# Side-chain swaps in a minibinder against a DUF1801 protein

A binder to this site must cover exposed aromatic rings while accommodating the charged side chains around them, which are costly to strip of water. The target is a DUF1801 domain-containing protein from a Chloroflexota bacterium, and the binder is a helical protein of 92 residues. All structures and binding effects here are a prediction model's presumably reasonable guesses, and none is measured.

Target sequence: MRGVMTQMKGKTSQSKPRDVEAYIAAAPKAVQTLLNELRQVIKSAAPQAKEKISYGMPSYDHHGRVAYFAGYEGHVGLYGVAHVKTAHDDEVTQYLESQSTLRFPVGQRLPVALIRKLIEARVKENEAERP

Starting binder: MIEKKDPKGFIELIKEVIANGSKEEFYEELEEIPDEEFIEKFEAFIKKDFEDELEKLMEENPNNKELIFALLMIFQDAYELRRRRERRRRKR

A model of the two together, with the target as the first chain:
Amino acid sequence: MRGVMTQMKGKTSQSKPRDVEAYIAAAPKAVQTLLNELRQVIKSAAPQAKEKISYGMPSYDHHGRVAYFAGYEGHVGLYGVAHVKTAHDDEVTQYLESQSTLRFPVGQRLPVALIRKLIEARVKENEAERP
Amino acid sequence: MIEKKDPKGFIELIKEVIANGSKEEFYEELEEIPDEEFIEKFEAFIKKDFEDELEKLMEENPNNKELIFALLMIFQDAYELRRRRERRRRKR
């Protein structure tokens, strides 16, 4: 191990989860299963995206931002993909909390096909906007 | 003499939505900022280690964490749109 090993300076905050597994483990128990399901949908739809923690929450990058998600007491939020829908699909509107946020309450199944479609469209958008 | 309106920072705009409970003025103020100015402000905002300031704001407003992050994503979406418009102009 080198001197670089002793000073692998990354994050300075100890309040941030180290990785997505730690984030989910610290989230409210009621949403942990839903968070794990959302994580797997994103990873399968964007297999080349880099998974990390940004703003204290799970984030995915592939030639730019793909998505973020977060768990709350009674729901999970999916961010960064609401604007990429190519039509004002009635299904997307059902989950839309704001222009930027999709909301999925506990006790309901995730709309996996919809989420996959949004993530894949965002990935394609990022790849097309590469200089 | 025409007084120049003082520019608001992105944190201040978020605080106004929290206080007012309405995003309508937030969108209006975003639309009033020219693309080049918005791009410069947002890029400077990111470099200022904004993540710590957002986390502090969320800690101070625990009932508004979800709203705060939603507003951040609106800024990022607006930034990406304005960057696309600028890139298309350069290709012409």

Each round modifies the baseline, the best design so far, and swaps carry forward only when they improve on it.

Round 1. L72K/Q76A/R84Y alters binder helix 4, where L72 rests on target Y55 and Q76 hydrogen-bonds to target R65. Binder R84 pairs with target E125, touches E129 and lies near the like-charged R122. Provided these swaps are present, the binder's hold is predicted to loosen greatly. No reliable pose emerges. Placing charge against Y55 or losing the polar contacts could each be responsible.

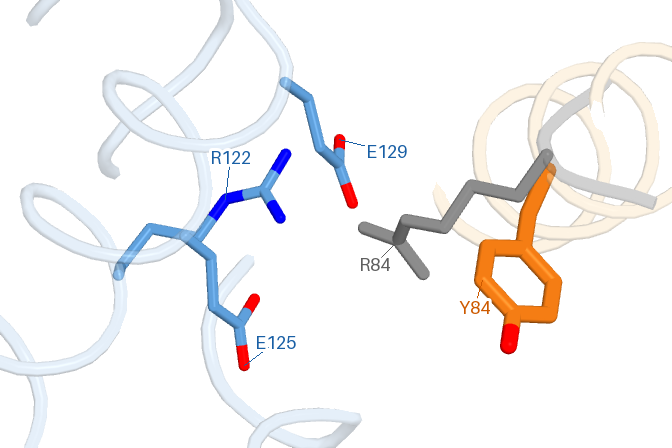
R84Y near target R122, E125 and E129, with the old side chain gray, the new one orange and target residues blue. These views use one predicted model apiece and draw its polar contacts as dashes; the description keeps to bonds found in a majority of the models.

Round 2. Y27M/E51K/E80L replaces binder Y27, which touches target Q99; E51, which engages target K16 and Y55; and E80, which pairs with target R65 and R122. In the computational screen, this is predicted to weaken binding. The pose shifts, K51 only leans on target Y55, and M27 and L80 scarcely reach the target. Removing acids that face positive charges is a likely cause.

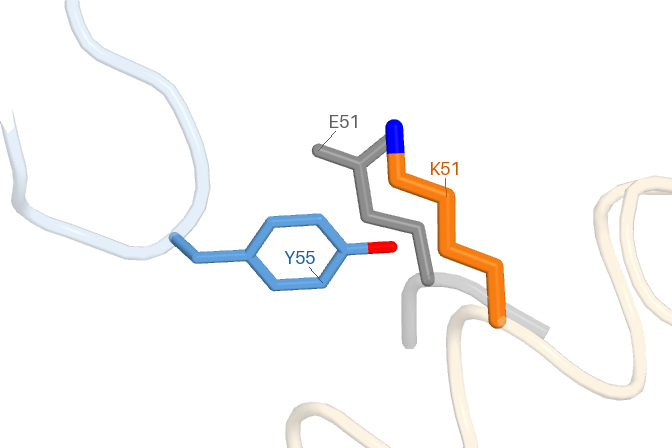
E51K beside target Y55, with the old binder laid onto the new pose.

Round 3. In E55R/E66L, the original binder E55 forms a salt bridge with target K16, while E66 lies against target Y72 and hydrogen-bonds to H75. Modelled affinity is far lower than the baseline's. The binder cannot be placed with confidence. Arginine may repel target K16, and leucine cannot hydrogen-bond to the histidine.

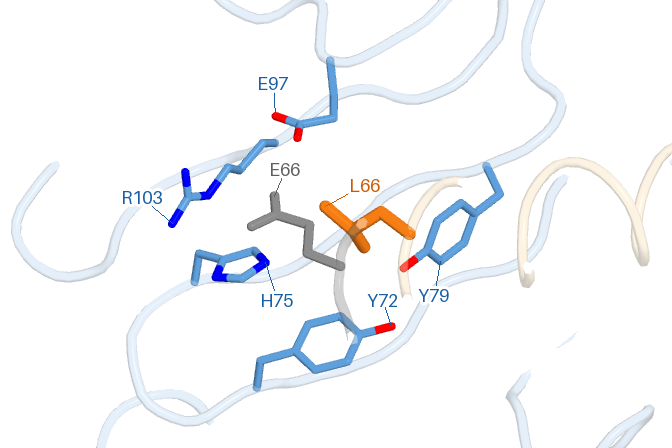
E66L among target Y72, H75, Y79 and R103.

Round 4. Y27D/E51Y/F69W changes binder Y27, beside target Q99; E51, beside target K16 and Y55; and F69, seated on target Y55, M57 and Y79. Predicted affinity goes down sharply. Without a dependable pose the cause is uncertain, although tryptophan may crowd that seat and tyrosine lacks the charge of E51.

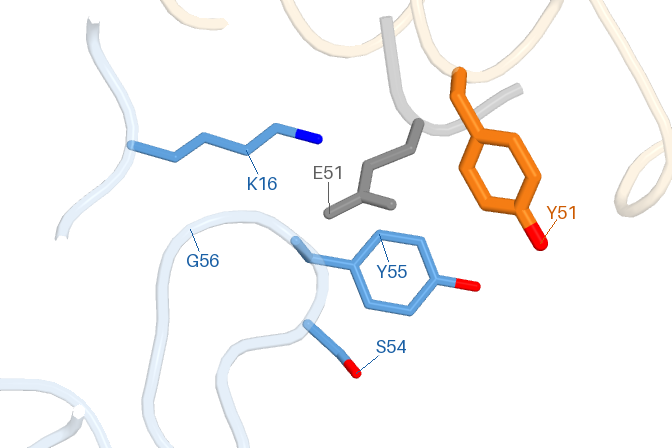
E51Y near target K16 and Y55, with the variant laid onto the earlier design's pose.

Round 5. E55D/D77S shortens binder E55, paired with target K16, and D77, which pairs with target R65 and hydrogen-bonds to H83. The computed verdict is roughly neutral for binding, and the baseline stays. D55 keeps its salt bridge, whereas S77 only grazes the former partners, suggesting that the acid at 77 is dispensable here.

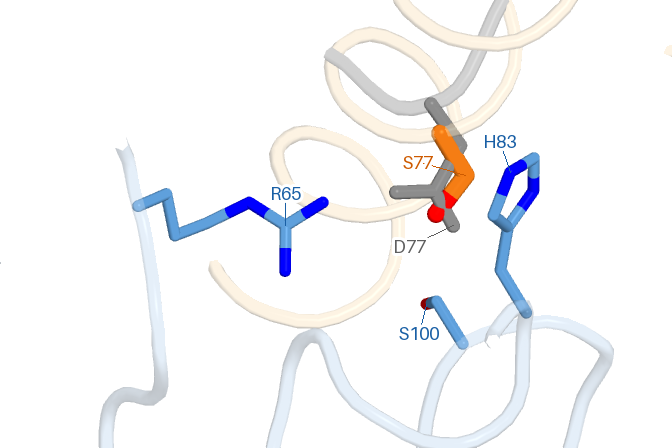
D77S near target R65, H83 and S100.

Round 6. E51D/F69Y/A70W alters binder E51, at target K16 and Y55; F69, on target Y55, M57 and Y79; and A70, whose backbone hydrogen-bonds to target S100. With these swaps, the hold is expected to stay about the same, and none is kept. D51 retains only its salt bridge, Y69 lies on target M57, A70 and Y72, and W70 meets target S98 and T101. Gains and losses may cancel.

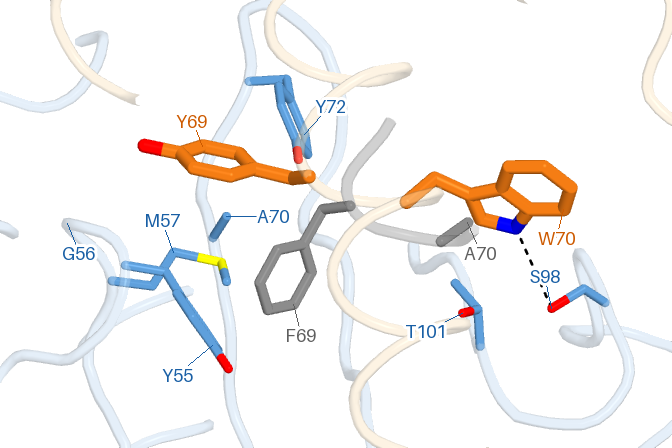
F69Y and A70W with target Y55, M57, A70, Y72, S98 and T101.

Round 7. F50V/F69Y changes binder F50, in helix 3 with no steady target contact, and F69, on target Y55, M57 and Y79. The screen predicts stronger binding, and the pair enters the baseline. Y69 preserves the ring's packing and adds a hydrogen bond to the target Y55 backbone. Its hydroxyl plausibly explains the gain, though V50, still without a steady contact, could contribute indirectly.

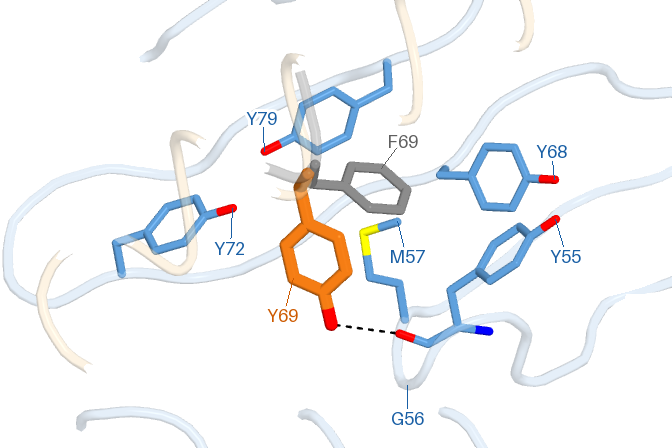
F69Y among target Y55, G56, M57 and Y79.

Round 8. L54K/Y69W replaces binder L54, which covers target Y55, and Y69, which bonds to that residue's backbone. Relative to the baseline, predicted affinity is much lower. No trustworthy pose results. Lysine puts charge into a nonpolar contact, and tryptophan, as in round 4, may be too bulky.

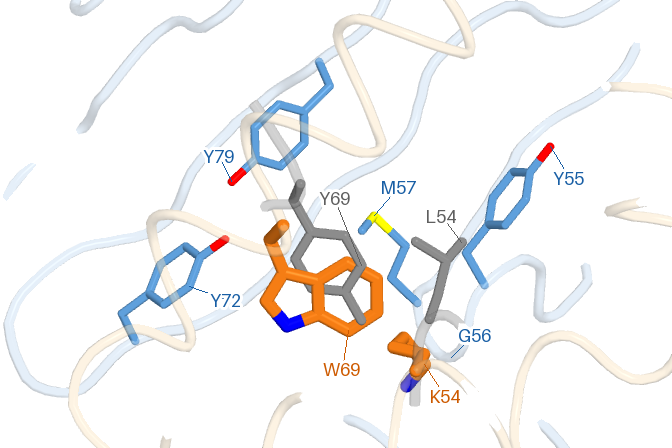
Y69W and L54K near target Y55, M57, Y72 and Y79.

Round 9. E59D/I74A/Q76L alters binder E59, which has no steady partner; I74, which brushes target S100; and Q76, now resting on target R65. Predicted affinity goes up, and all three swaps carry forward. L76 lies against target Y55 and R65, hydrogen-bonding to the latter through its own backbone, while D59 and A74 add no contacts. Better nonpolar cover of Y55 is a reasonable inference, but Q76L is not tested alone.

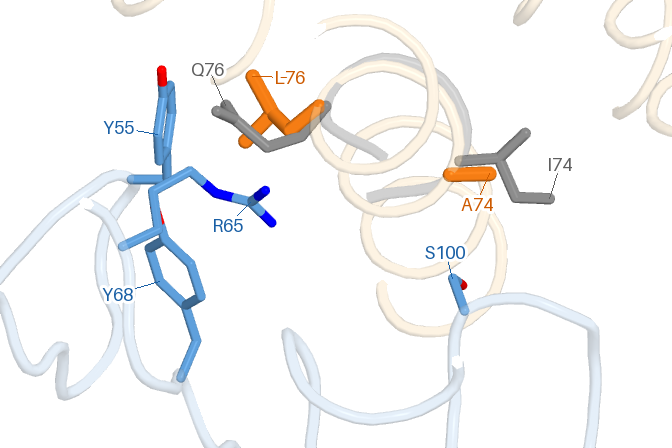
Q76L and I74A with target Y55, R65, Y68 and S100.

Round 10. Y27E/E51D/R84K changes binder Y27, on target Q99; E51, bonded to the target Y55 backbone; and R84, which engages target E125, N126 and E129. The change is computed to destabilize binding. D51 keeps the backbone bond, but E27 loses contact and K84 retains only target E129. Lysine may lack the reach and hydrogen-bonding geometry of arginine.

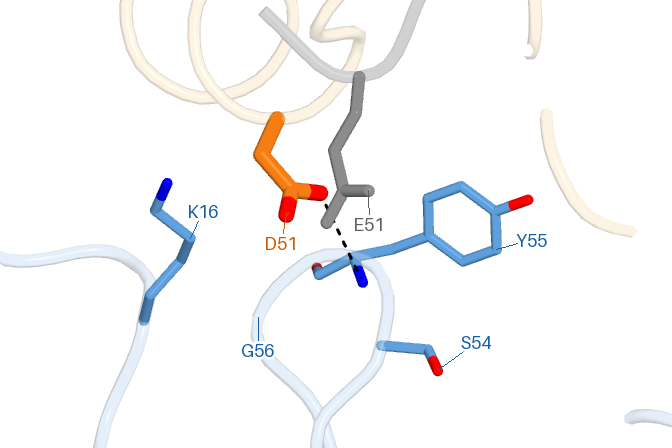
E51D beside target K16, S54, Y55 and G56.

Round 11. Y27F/E51D revisits the binder's contacts with target Q99 and Y55, respectively. Provided both swaps are present, the predicted hold is about unchanged, so the baseline stands. F27 touches target S98 and Q99, and D51 pairs with target K16. This suggests that the loss in round 10 owes more to Y27E or R84K than to E51D.

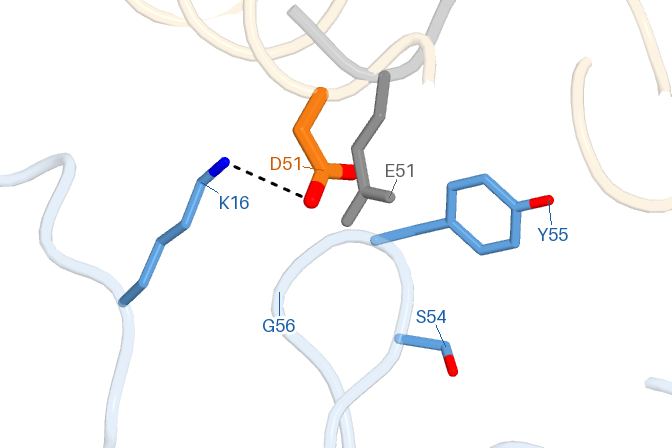
E51D with target K16 and Y55.

Round 12. E66D/D77F/E80D alters the acids of binder helix 4. E66 meets target Y72, H75 and R103, D77 meets target R65 and H83, and E80 bridges target R65 and R122. The screen predicts weaker binding. D80 keeps its salt bridges and F77 packs broadly, including on target Y68, but D66 loses target R103 and binder L76 loses its backbone bond. The added packing apparently fails to offset the lost polar interactions.

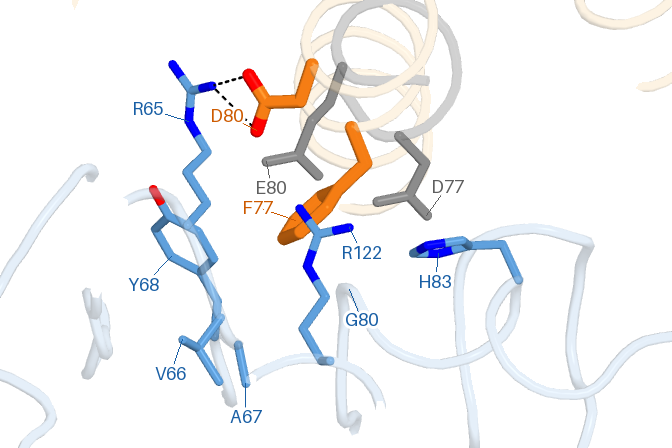
D77F and E80D near target R65, Y68, H83 and R122.

Round 13. E51Y/E66Q/R84Y removes the charges of binder E51, at target Y55; E66, at target H75 and R103; and R84, at target E125. Computed affinity is far below the baseline's. No pose is reliable enough to assign a cause, though lost charge pairing is plausible. E51Y and R84Y each also appear in an earlier large loss.

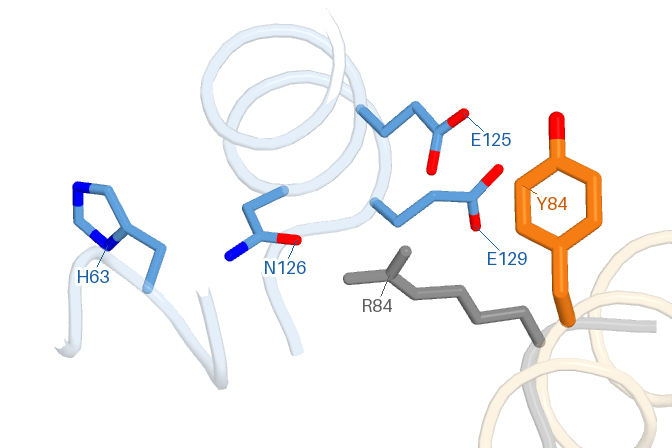
R84Y near target E125, N126 and E129, with the variant laid onto the earlier design's pose.

Round 14. V50L/E55L/K65R replaces binder V50 and K65, neither in steady contact, and E55, which bonds to target S15 and K16. Predicted affinity rises, and the variant becomes the baseline. L50 and L55 both settle against target Y55, while binder R65 lies on target Y72 and hydrogen-bonds to the G71 backbone. Fuller burial of Y55, the arginine's contacts, or both may outweigh the lost salt bridge.

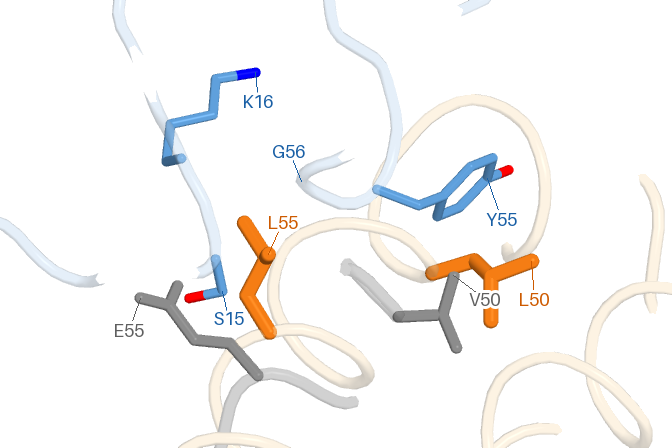
E55L and V50L beside target S15, K16 and Y55.

Round 15. L50Q/L72E/E80D changes binder L50 and L72, both on target Y55, and E80, paired with target R65 and R122. The modelled verdict is destabilizing for binding. Q50 loses contact and E72 sits against the ring. D80 keeps its salt bridges, but binder L76 and D77 lose their bonds to target R65. Polar groups probably suit Y55 poorly, and the shorter acid may unsettle its neighbours.

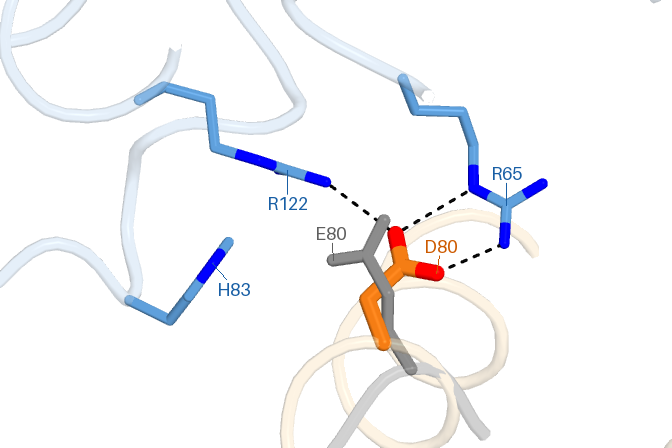
E80D with target R65, H83 and R122.

Round 16. D59I/E66R/M73Q alters binder D59, which skims target S13 and S15; E66, at target Y72 and H75; and M73, on target Y68 and Y79. With these swaps, the hold is expected to loosen greatly. The pose shifts, I59 has no steady contact, R66 loses the bond to target H75, and binder L76 leaves target Y55. Q73 still touches the same tyrosines. Charge reversal at 66 and added polarity at 73 are both plausible causes.

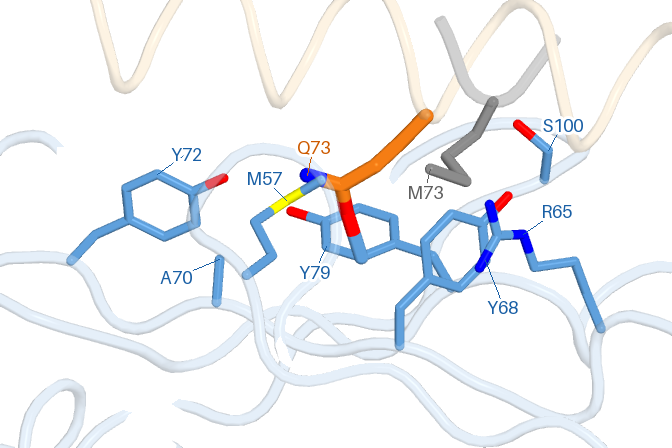
M73Q among target M57, R65, Y68 and Y79.

The best design is that of round 14, which carries F50L/E55L/E59D/K65R/F69Y/I74A/Q76L. It has a confidently modelled interface and is predicted to bind far better than the start.

Final binder: MIEKKDPKGFIELIKEVIANGSKEEFYEELEEIPDEEFIEKFEAFIKKDLEDELLKLMDENPNNRELIYALLMAFLDAYELRRRRERRRRKR

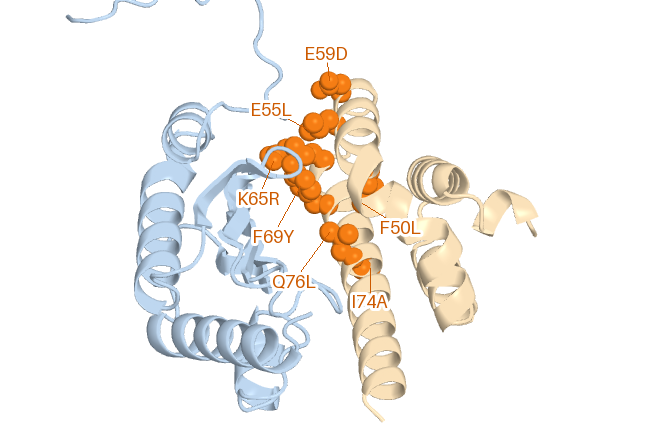
The final complex, with the target pale blue, the binder pale orange and side chains that differ from the start as orange spheres.

The predictions favor enclosing target Y55 with leucines at binder positions 50, 54, 55, 72 and 76. Beside them, binder Y69 supplies a ring and a hydrogen bond to the target backbone, and M73 covers target Y68 and Y79. Around this core they favor an acid at binder 51 facing target K16, glutamate at 66 facing target H75, glutamate at 80 facing target R65 and R122, and arginines at 65 and 84 facing target Y72 and E125, respectively. Binder position 27 appears to accept either tyrosine or phenylalanine. The predictions disfavor polar replacements within the nonpolar core, tryptophan at 69, tyrosine at 51 or 84, and positive charges in place of the interface acids. Because every round combines swaps, each single-position preference remains an inference.